A glutamate sat at the heart of this site, on a helical face of the FAD assembly factor SdhE from a Betaproteobacteria bacterium. Leucines, an isoleucine and a tryptophan surrounded it.

Target: MVTHTELNRMRWRCRRGMLENDLILTRFLDLRGEGITDQEVVALDRLLGLSDNELWDLLAGRQEPVDVAVKPLLDALRAI

Starting antibody Fv: VH: QVQLKQSGPGLVQPSQSLSITCTVSGFPLSHYVFHWVRQSPGKGLEWLGVIIGKGVTKYNTPFTSRLSINKDNSKSQVFFKMNSLQSNDTAIYYCARQDPSGRGGMDYWGQGTLVTVSA VL: DILLTQSPVILSVSPGERVSFSCRASQSVSNYLHWYQQRTNGSPRLLIKYASQLASGIPSRFSGSGSGTDFTLSINSVESEDIADYYCQQYNSFPLTFGAGTKLELK

Predicted structure:
Amino acid sequence: MVTHTELNRMRWRCRRGMLENDLILTRFLDLRGEGITDQEVVALDRLLGLSDNELWDLLAGRQEPVDVAVKPLLDALRAI
Amino acid sequence: QVQLKQSGPGLVQPSQSLSITCTVSGFPLSHYVFHWVRQSPGKGLEWLGVIIGKGVTKYNTPFTSRLSINKDNSKSQVFFKMNSLQSNDTAIYYCARQDPSGRGGMDYWGQGTLVTVSA
Amino acid sequence: DILLTQSPVILSVSPGERVSFSCRASQSVSNYLHWYQQRTNGSPRLLIKYASQLASGIPSRFSGSGSGTDFTLSINSVESEDIADYYCQQYNSFPLTFGAGTKLELK
Repeated sequence: MVTHTELNRMRWRCRRGMLENDLILTRFLDLRGEGITDQEVVALDRLLGLSDNELWDLLAGRQEPVDVAVKPLLDALRAI
Repeated sequence: QVQLKQSGPGLVQPSQSLSITCTVSGFPLSHYVFHWVRQSPGKGLEWLGVIIGKGVTKYNTPFTSRLSINKDNSKSQVFFKMNSLQSNDTAIYYCARQDPSGRGGMDYWGQGTLVTVSA
Repeated sequence: DILLTQSPVILSVSPGERVSFSCRASQSVSNYLHWYQQRTNGSPRLLIKYASQLASGIPSRFSGSGSGTDFTLSINSVESEDIADYYCQQYNSFPLTFGAGTKLELK
């Protein structure tokens, strides 16, 4: 279970300075809140390791992930 | 061939709602960010809001209480609705596609919808 | 909100002259500054993105320069088809904002 402090740290990490990504990631975390799963946290951490433009191409659907483990989270992000 | 085609009413009574549909072709709507911008003699070009993905939006602050932007990716349509129009809302309303790069320019615009709010 | 101040309000030039349009931001917008052309009865057309990059299909007589707060759009040899209004727009932060425009007209 993700603590309040851990969730806030994730929110800060999701504010990367690219407005398009920040809107989507912030909205996702708002919708999940305490309901974010450990699997989603691991997948999000991997997505946050990408450059801003790589992440934006994935979120916009212009590219598909090499790492299939992030696909469930990516699908959820694309659905909001 | 990229096209953004707008529809909607031309004359609106005070206090009524405005609805405009922007129908796109030549690209998958879901892959692009869309903006709504209006242009009036008093305020010039004024950004109204943006929609990303399936429905993540950001609105310009003066409009947050009366503006709703939605989209249907499967129909290639973006919808603009604004309530409680007054005479100073008379303007040409545009939908615009953002360039694929982040913080990009608006590379394609609809033809505009002239909306006149009677005095 | 970031205020974009364009100057002058009107530019009157003869064909073939070089012309420059100024846009000044009330705070830094880095290079997130775009330029648009709008002809009478037309929609805005993207000319320059990220301060200095020519948009697709735009003639090379157009160029852009600047960063931070001071930006310039230039046409090195004005043609009659360039008669239009010109706008700058920032995408550094929400809300996105536009300048009030500069009108280019022929003498």

All structures and binding outcomes were computed, and none was measured. Numbering ran sequentially along each chain. Binder residues are marked VH or VL, and unmarked ones belong to the target. Each mutant was built on the template, the best design up to that point.

The first mutant combined VH G55→S, where glycine grazed I80, with VH P100→E, where the backbone hydrogen-bonded to W56 and R62. The prediction was that it may well bind more avidly. The serine hydrogen-bonded to the I80 backbone, as did VH K54, while the glutamate kept the old bonds and packed against R62, plausibly helped by their opposite charges. Both swaps entered the template.

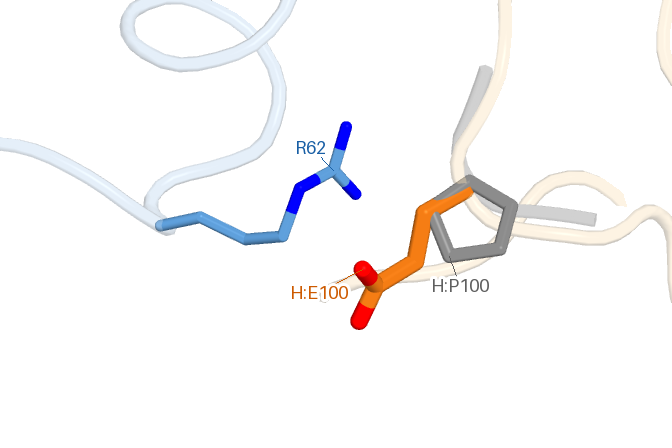
VH P100→E beside R62, with the old side chain gray, the new one orange and target residues blue. Dashes in these pictures mark polar contacts in a single prediction; the text goes by what most predictions agree on, which may be fewer bonds.

VH G53→V and VH T57→S changed residues that brushed I80 and R27, respectively. We expected binding far weaker than the template's. No reliable complex emerged, and both were dropped. Valine may not have fitted a loop shaped around glycine.

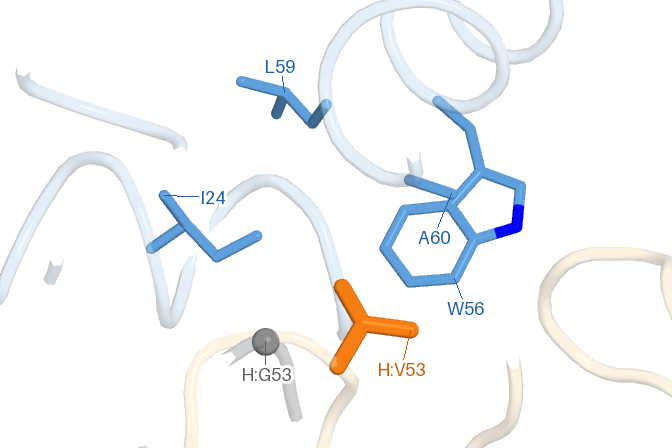
VH G53→V with I24, W56, L59 and A60.

VH K54→P replaced a lysine lying against A79, and VH S55→N replaced the serine bonded to I80. Predicted affinity matched the template's. Proline packed on A79 and I80, and asparagine kept the I80 bonds and added a backbone bond to R27. VH position 54 lost its own backbone bond and VH K58 left L23, so gains and losses may have cancelled. Neither swap was kept.

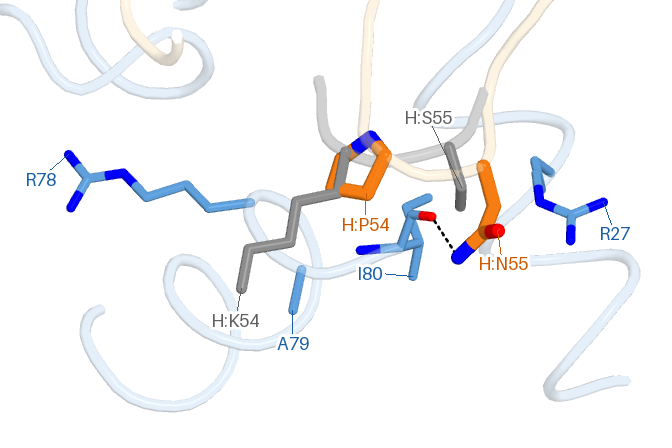
VH K54→P and VH S55→N with R27, R78, A79 and I80.

VH S55→F came with VH Q98→K, altering hydrogen-bond partners of I80 and E20. Binding was expected to fall sharply. The complex could not be modelled with confidence, and the template stood. Lysine might have complemented E20 in charge, but either its length or the phenylalanine's bulk could have spoiled the fit.

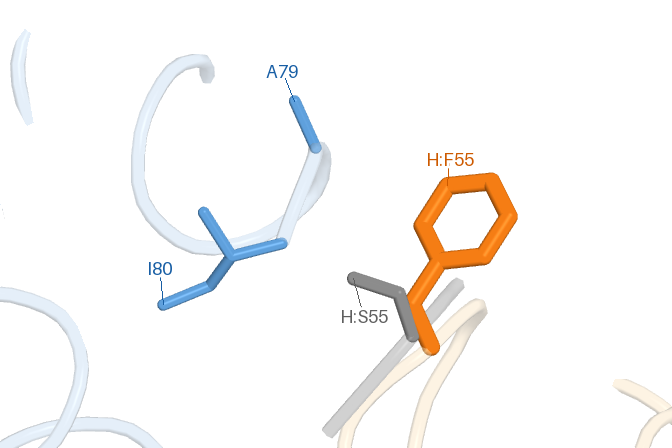
VH S55→F with A79 and I80.

VH S55→F, at the I80 contact, was also tried with VH S30→G, at the fringe of A60, and VL F94→I, where the ring covered L19 and L23. This mutant was predicted to perform far worse. It had no dependable pose and was discarded. Suspicion fell on the shared phenylalanine, though it was never tested alone.

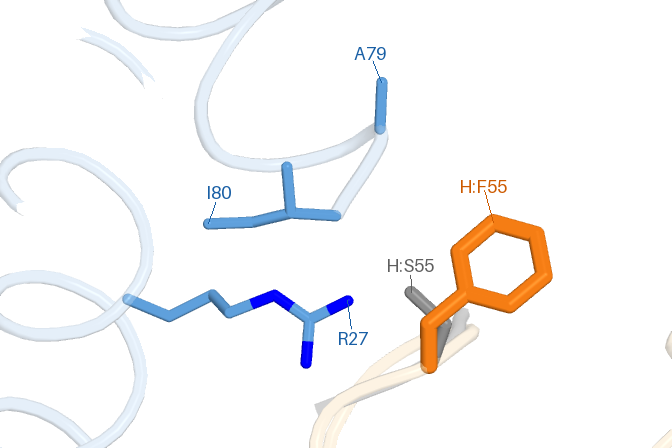
VH S55→F with R27, A79 and I80.

VH V56→I enlarged a residue nestled among L23, I24, R27 and I80. With it came VH R103→Q, where arginine touched L19 and bonded to E20 and the G17 backbone. On the prediction, the binder may well hold the target more tightly. Isoleucine kept the same neighbours, perhaps filling the space better, and glutamine exchanged the G17 bond for one to the L19 backbone. Both were carried forward, although VH I52 and VH K58 left L23 and VH K54 lost its I80 bond.

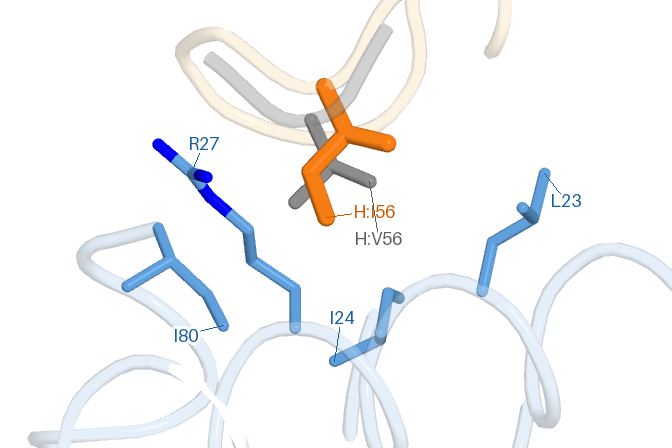
VH V56→I among L23, I24, R27 and I80.

VH E100→P and VH Q103→R restored starting residues where glutamate packed on R62 and glutamine bonded to the L19 backbone. We expected much weaker binding than the template's. Both interactions vanished, VH I52 slipped off E20 and W56, and VL Y91 lost its E20 bond. The pair was rejected. At least one of the two replaced residues evidently helped seat the interface.

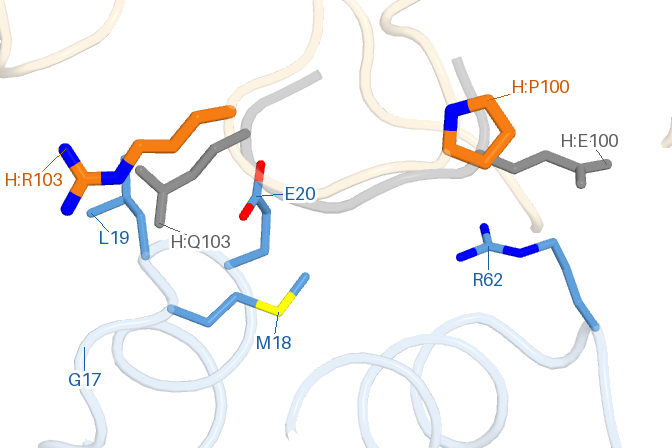
VH Q103→R and VH E100→P with G17, M18, L19, E20 and R62.

VH S55→L removed the serine bonded to I80, and VH I56→R the isoleucine against L23, I24, R27 and I80. Predicted affinity dropped steeply. No convincing pose was found, and neither swap was retained. Arginine would have brought positive charge to a greasy patch beside R27, and leucine again put nonpolar bulk at VH position 55.

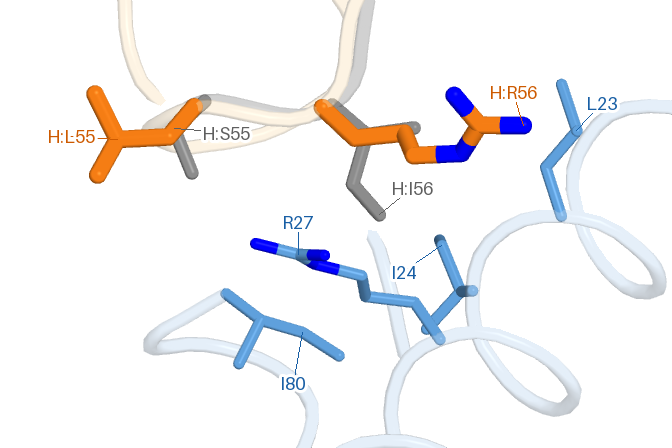
VH I56→R and VH S55→L, laid onto the template's pose, with L23, I24, R27 and I80.

VH S30→Y changed a slight contact with A60, while VL Y91→I removed a ring that packed on L19 and bonded to E20. Binding was expected to stay level. Isoleucine only grazed L19, and the new tyrosine skimmed L59, A60, G61 and R78. VH H31 gained a bond to the A60 backbone and VH I52 regained L23, possibly offsetting the losses. The template was unchanged.

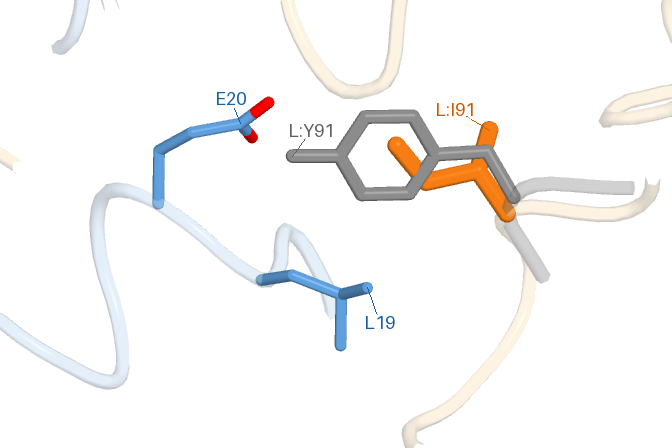
VL Y91→I with L19 and E20.

VH I56→W, in the patch around L23 and I24, was paired with VH S101→L, at the edge of W56. The mutant was predicted to perform much worse than the template. It yielded no trustworthy complex and was set aside. Either larger side chain could have crowded the target.

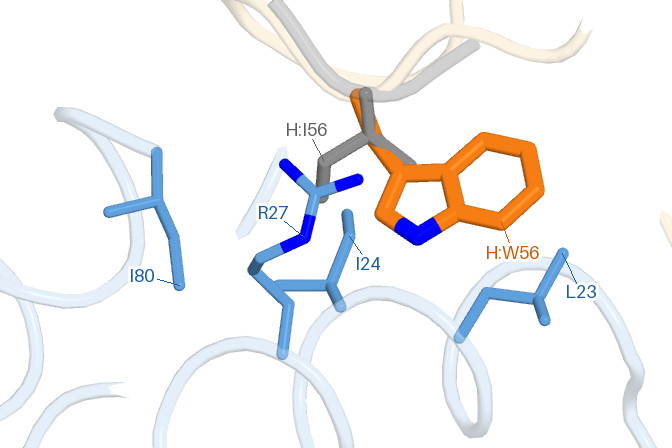
VH I56→W with L23, I24, R27 and I80.

VH Q103→Y replaced the glutamine bonded to L19 and E20, and VL S93→W a serine just reaching L19. By the prediction, it may well bind far less avidly. Its pose was uncertain, and both swaps were dropped. Two added rings near L19 were perhaps more than the space allowed.

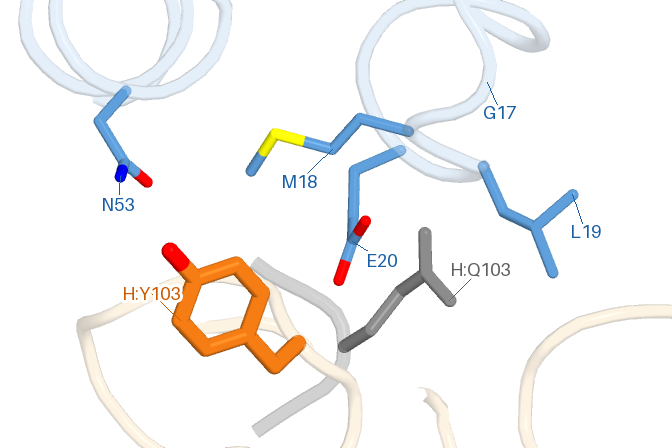
VH Q103→Y with G17, M18, L19, E20 and N53.

VH V33→G stripped a side chain from W56, and VH G104→K added one where glycine brushed E20. We expected binding far below the template's. No firm pose resulted, so the template stayed. Lost packing or crowding could have been responsible, and once more a mutant with lysine near E20 gained nothing.

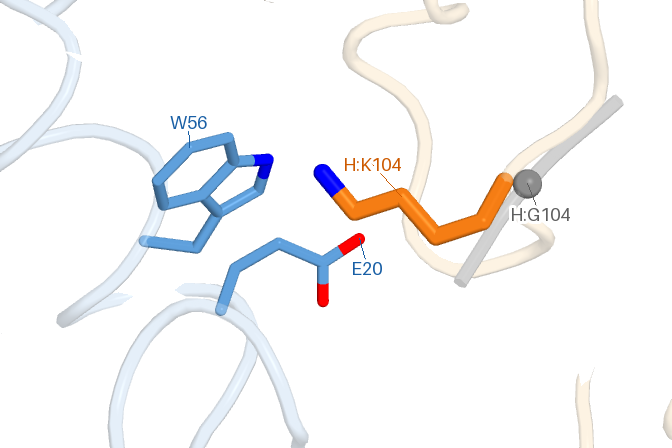
VH G104→K, laid onto the template's pose, with E20 and W56.

VH G102→T altered a glycine skirting M18, E20 and W56, while VL Y91→F removed the hydroxyl from the tyrosine bonded to E20. Predicted affinity decreased greatly. The mutant could not be placed reliably and was rejected. Since the VL Y91→I mutant had lost that bond without an overall cost, the branched threonine seemed the likelier cause.

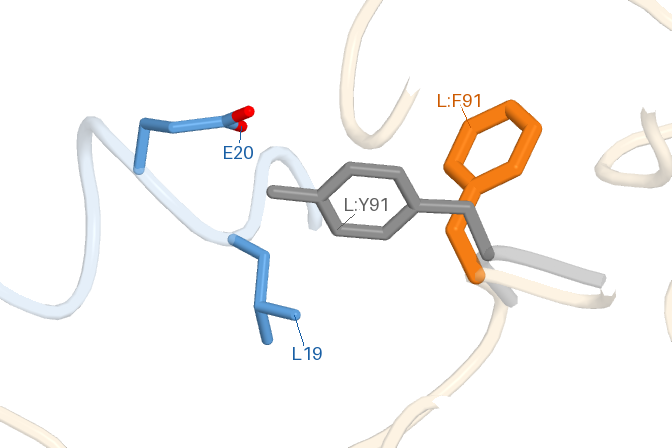
VL Y91→F with L19 and E20.

VH H31→Q changed a residue that packed on and bonded to G61 and R62, and VH Q103→W changed the partner of L19 and E20. Binding was expected to decline markedly. The new glutamine reproduced the histidine's contacts. Tryptophan spread over G17, M18 and L19 but lacked the bond to the L19 backbone, suggesting that extra surface was a poor substitute. Neither was adopted.

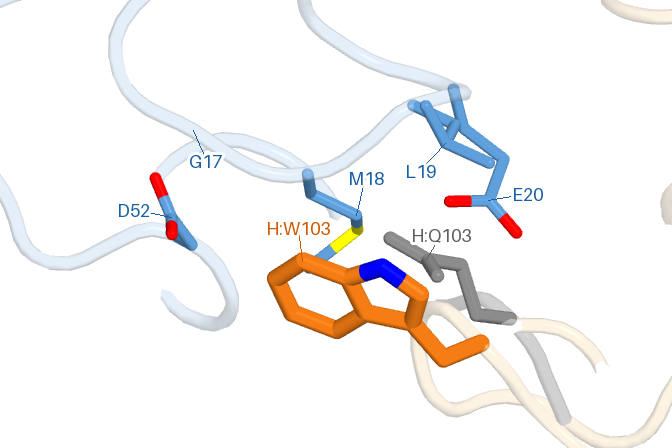
VH Q103→W with G17, M18, L19, E20 and D52.

VH G104→S and VL S93→Q changed light contacts with E20 and L19, and VL F94→Y added a hydroxyl to the ring on L19 and L23. This mutant was predicted to outperform the template. Tyrosine packed as before, glutamine only grazed L19, and serine made no lasting contact, so the contacts did not explain the gain. All three joined the template.

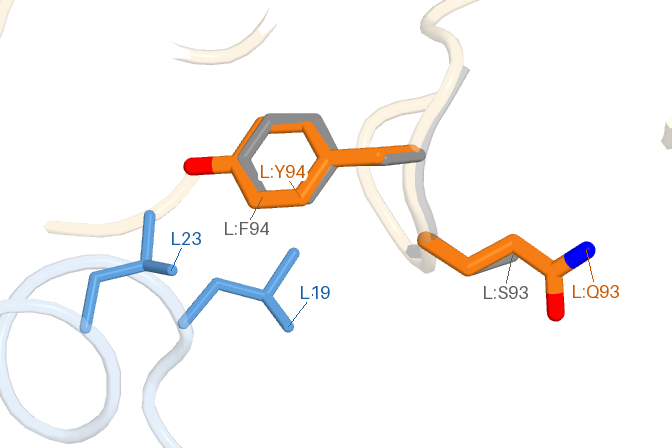
VL F94→Y and VL S93→Q with L19 and L23.

VH V33→T made the residue against W56 more polar, and VL Y91→S shrank the one engaging L19 and E20. The predicted result was a binder that may well bind less avidly. The new residues only brushed W56 and L19, and the E20 bond was gone. Loosening two hydrophobic contacts at once probably accounted for it, and both were left out.

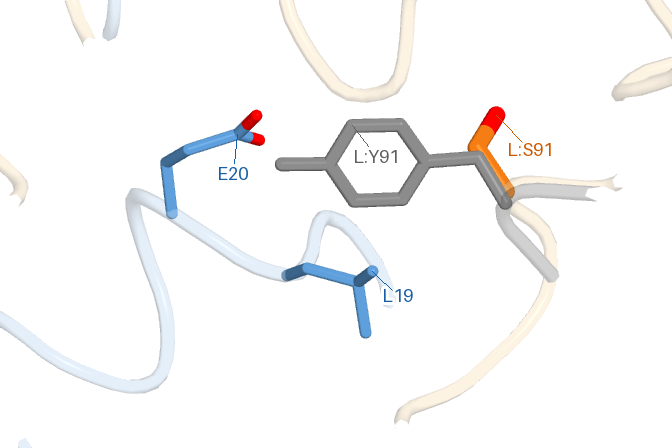
VL Y91→S with L19 and E20.

VH Q103→E put a charge on the residue bonded to L19 and E20, and VL Y94→Q removed the ring over L19 and L23. We expected considerably weaker binding than the template's. No credible pose remained, and the pair was discarded. Repulsion from E20 and uncovered leucines were both plausible reasons.

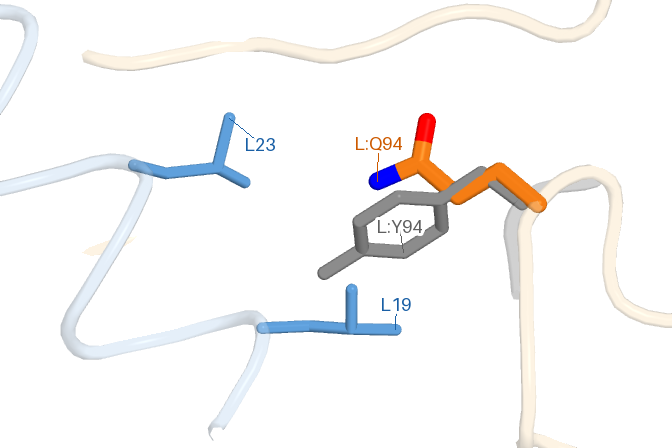
VL Y94→Q, laid onto the template's pose, with L19 and L23.

The best design carried VH G55→S, V56→I, P100→E, R103→Q and G104→S, with VL S93→Q and F94→Y. It was predicted to bind far better than the start, with moderate confidence in its interface.

Final Fv: VH: QVQLKQSGPGLVQPSQSLSITCTVSGFPLSHYVFHWVRQSPGKGLEWLGVIIGKSITKYNTPFTSRLSINKDNSKSQVFFKMNSLQSNDTAIYYCARQDESGQSGMDYWGQGTLVTVSA VL: DILLTQSPVILSVSPGERVSFSCRASQSVSNYLHWYQQRTNGSPRLLIKYASQLASGIPSRFSGSGSGTDFTLSINSVESEDIADYYCQQYNQYPLTFGAGTKLELK

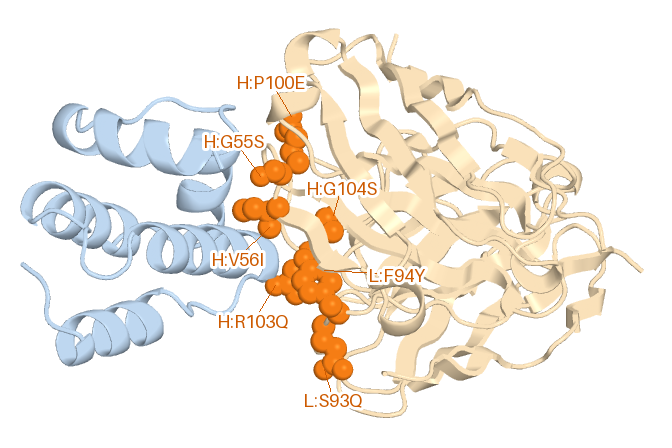
The final complex, with the target pale blue, the binder pale orange and side chains that differ from the start as orange spheres.

The predictions favored neutral hydrogen-bonding partners around E20, ringed by hydrophobic packing. VH Q98, VL Y91 and the backbone of VH Q103 bonded to that glutamate, with VH Q103 also reaching the L19 backbone. L19 and L23 suited an aromatic ring at VL 94, while VH V33 and VH I52 covered W56. The patch formed by L23, I24, R27 and I80 suited a medium aliphatic residue at VH 56. At the edges, the models favored serine or asparagine at VH 55 beside I80, and VH H31 and VH E100 against R62.

They disfavored designs with nonpolar bulk at VH 55, arginine or tryptophan at VH 56, aromatic or charged residues at VH 103, lysine near E20, or branched residues replacing VH G53 and VH G102. Because every mutant combined swaps, these preferences remained inferences about individual positions.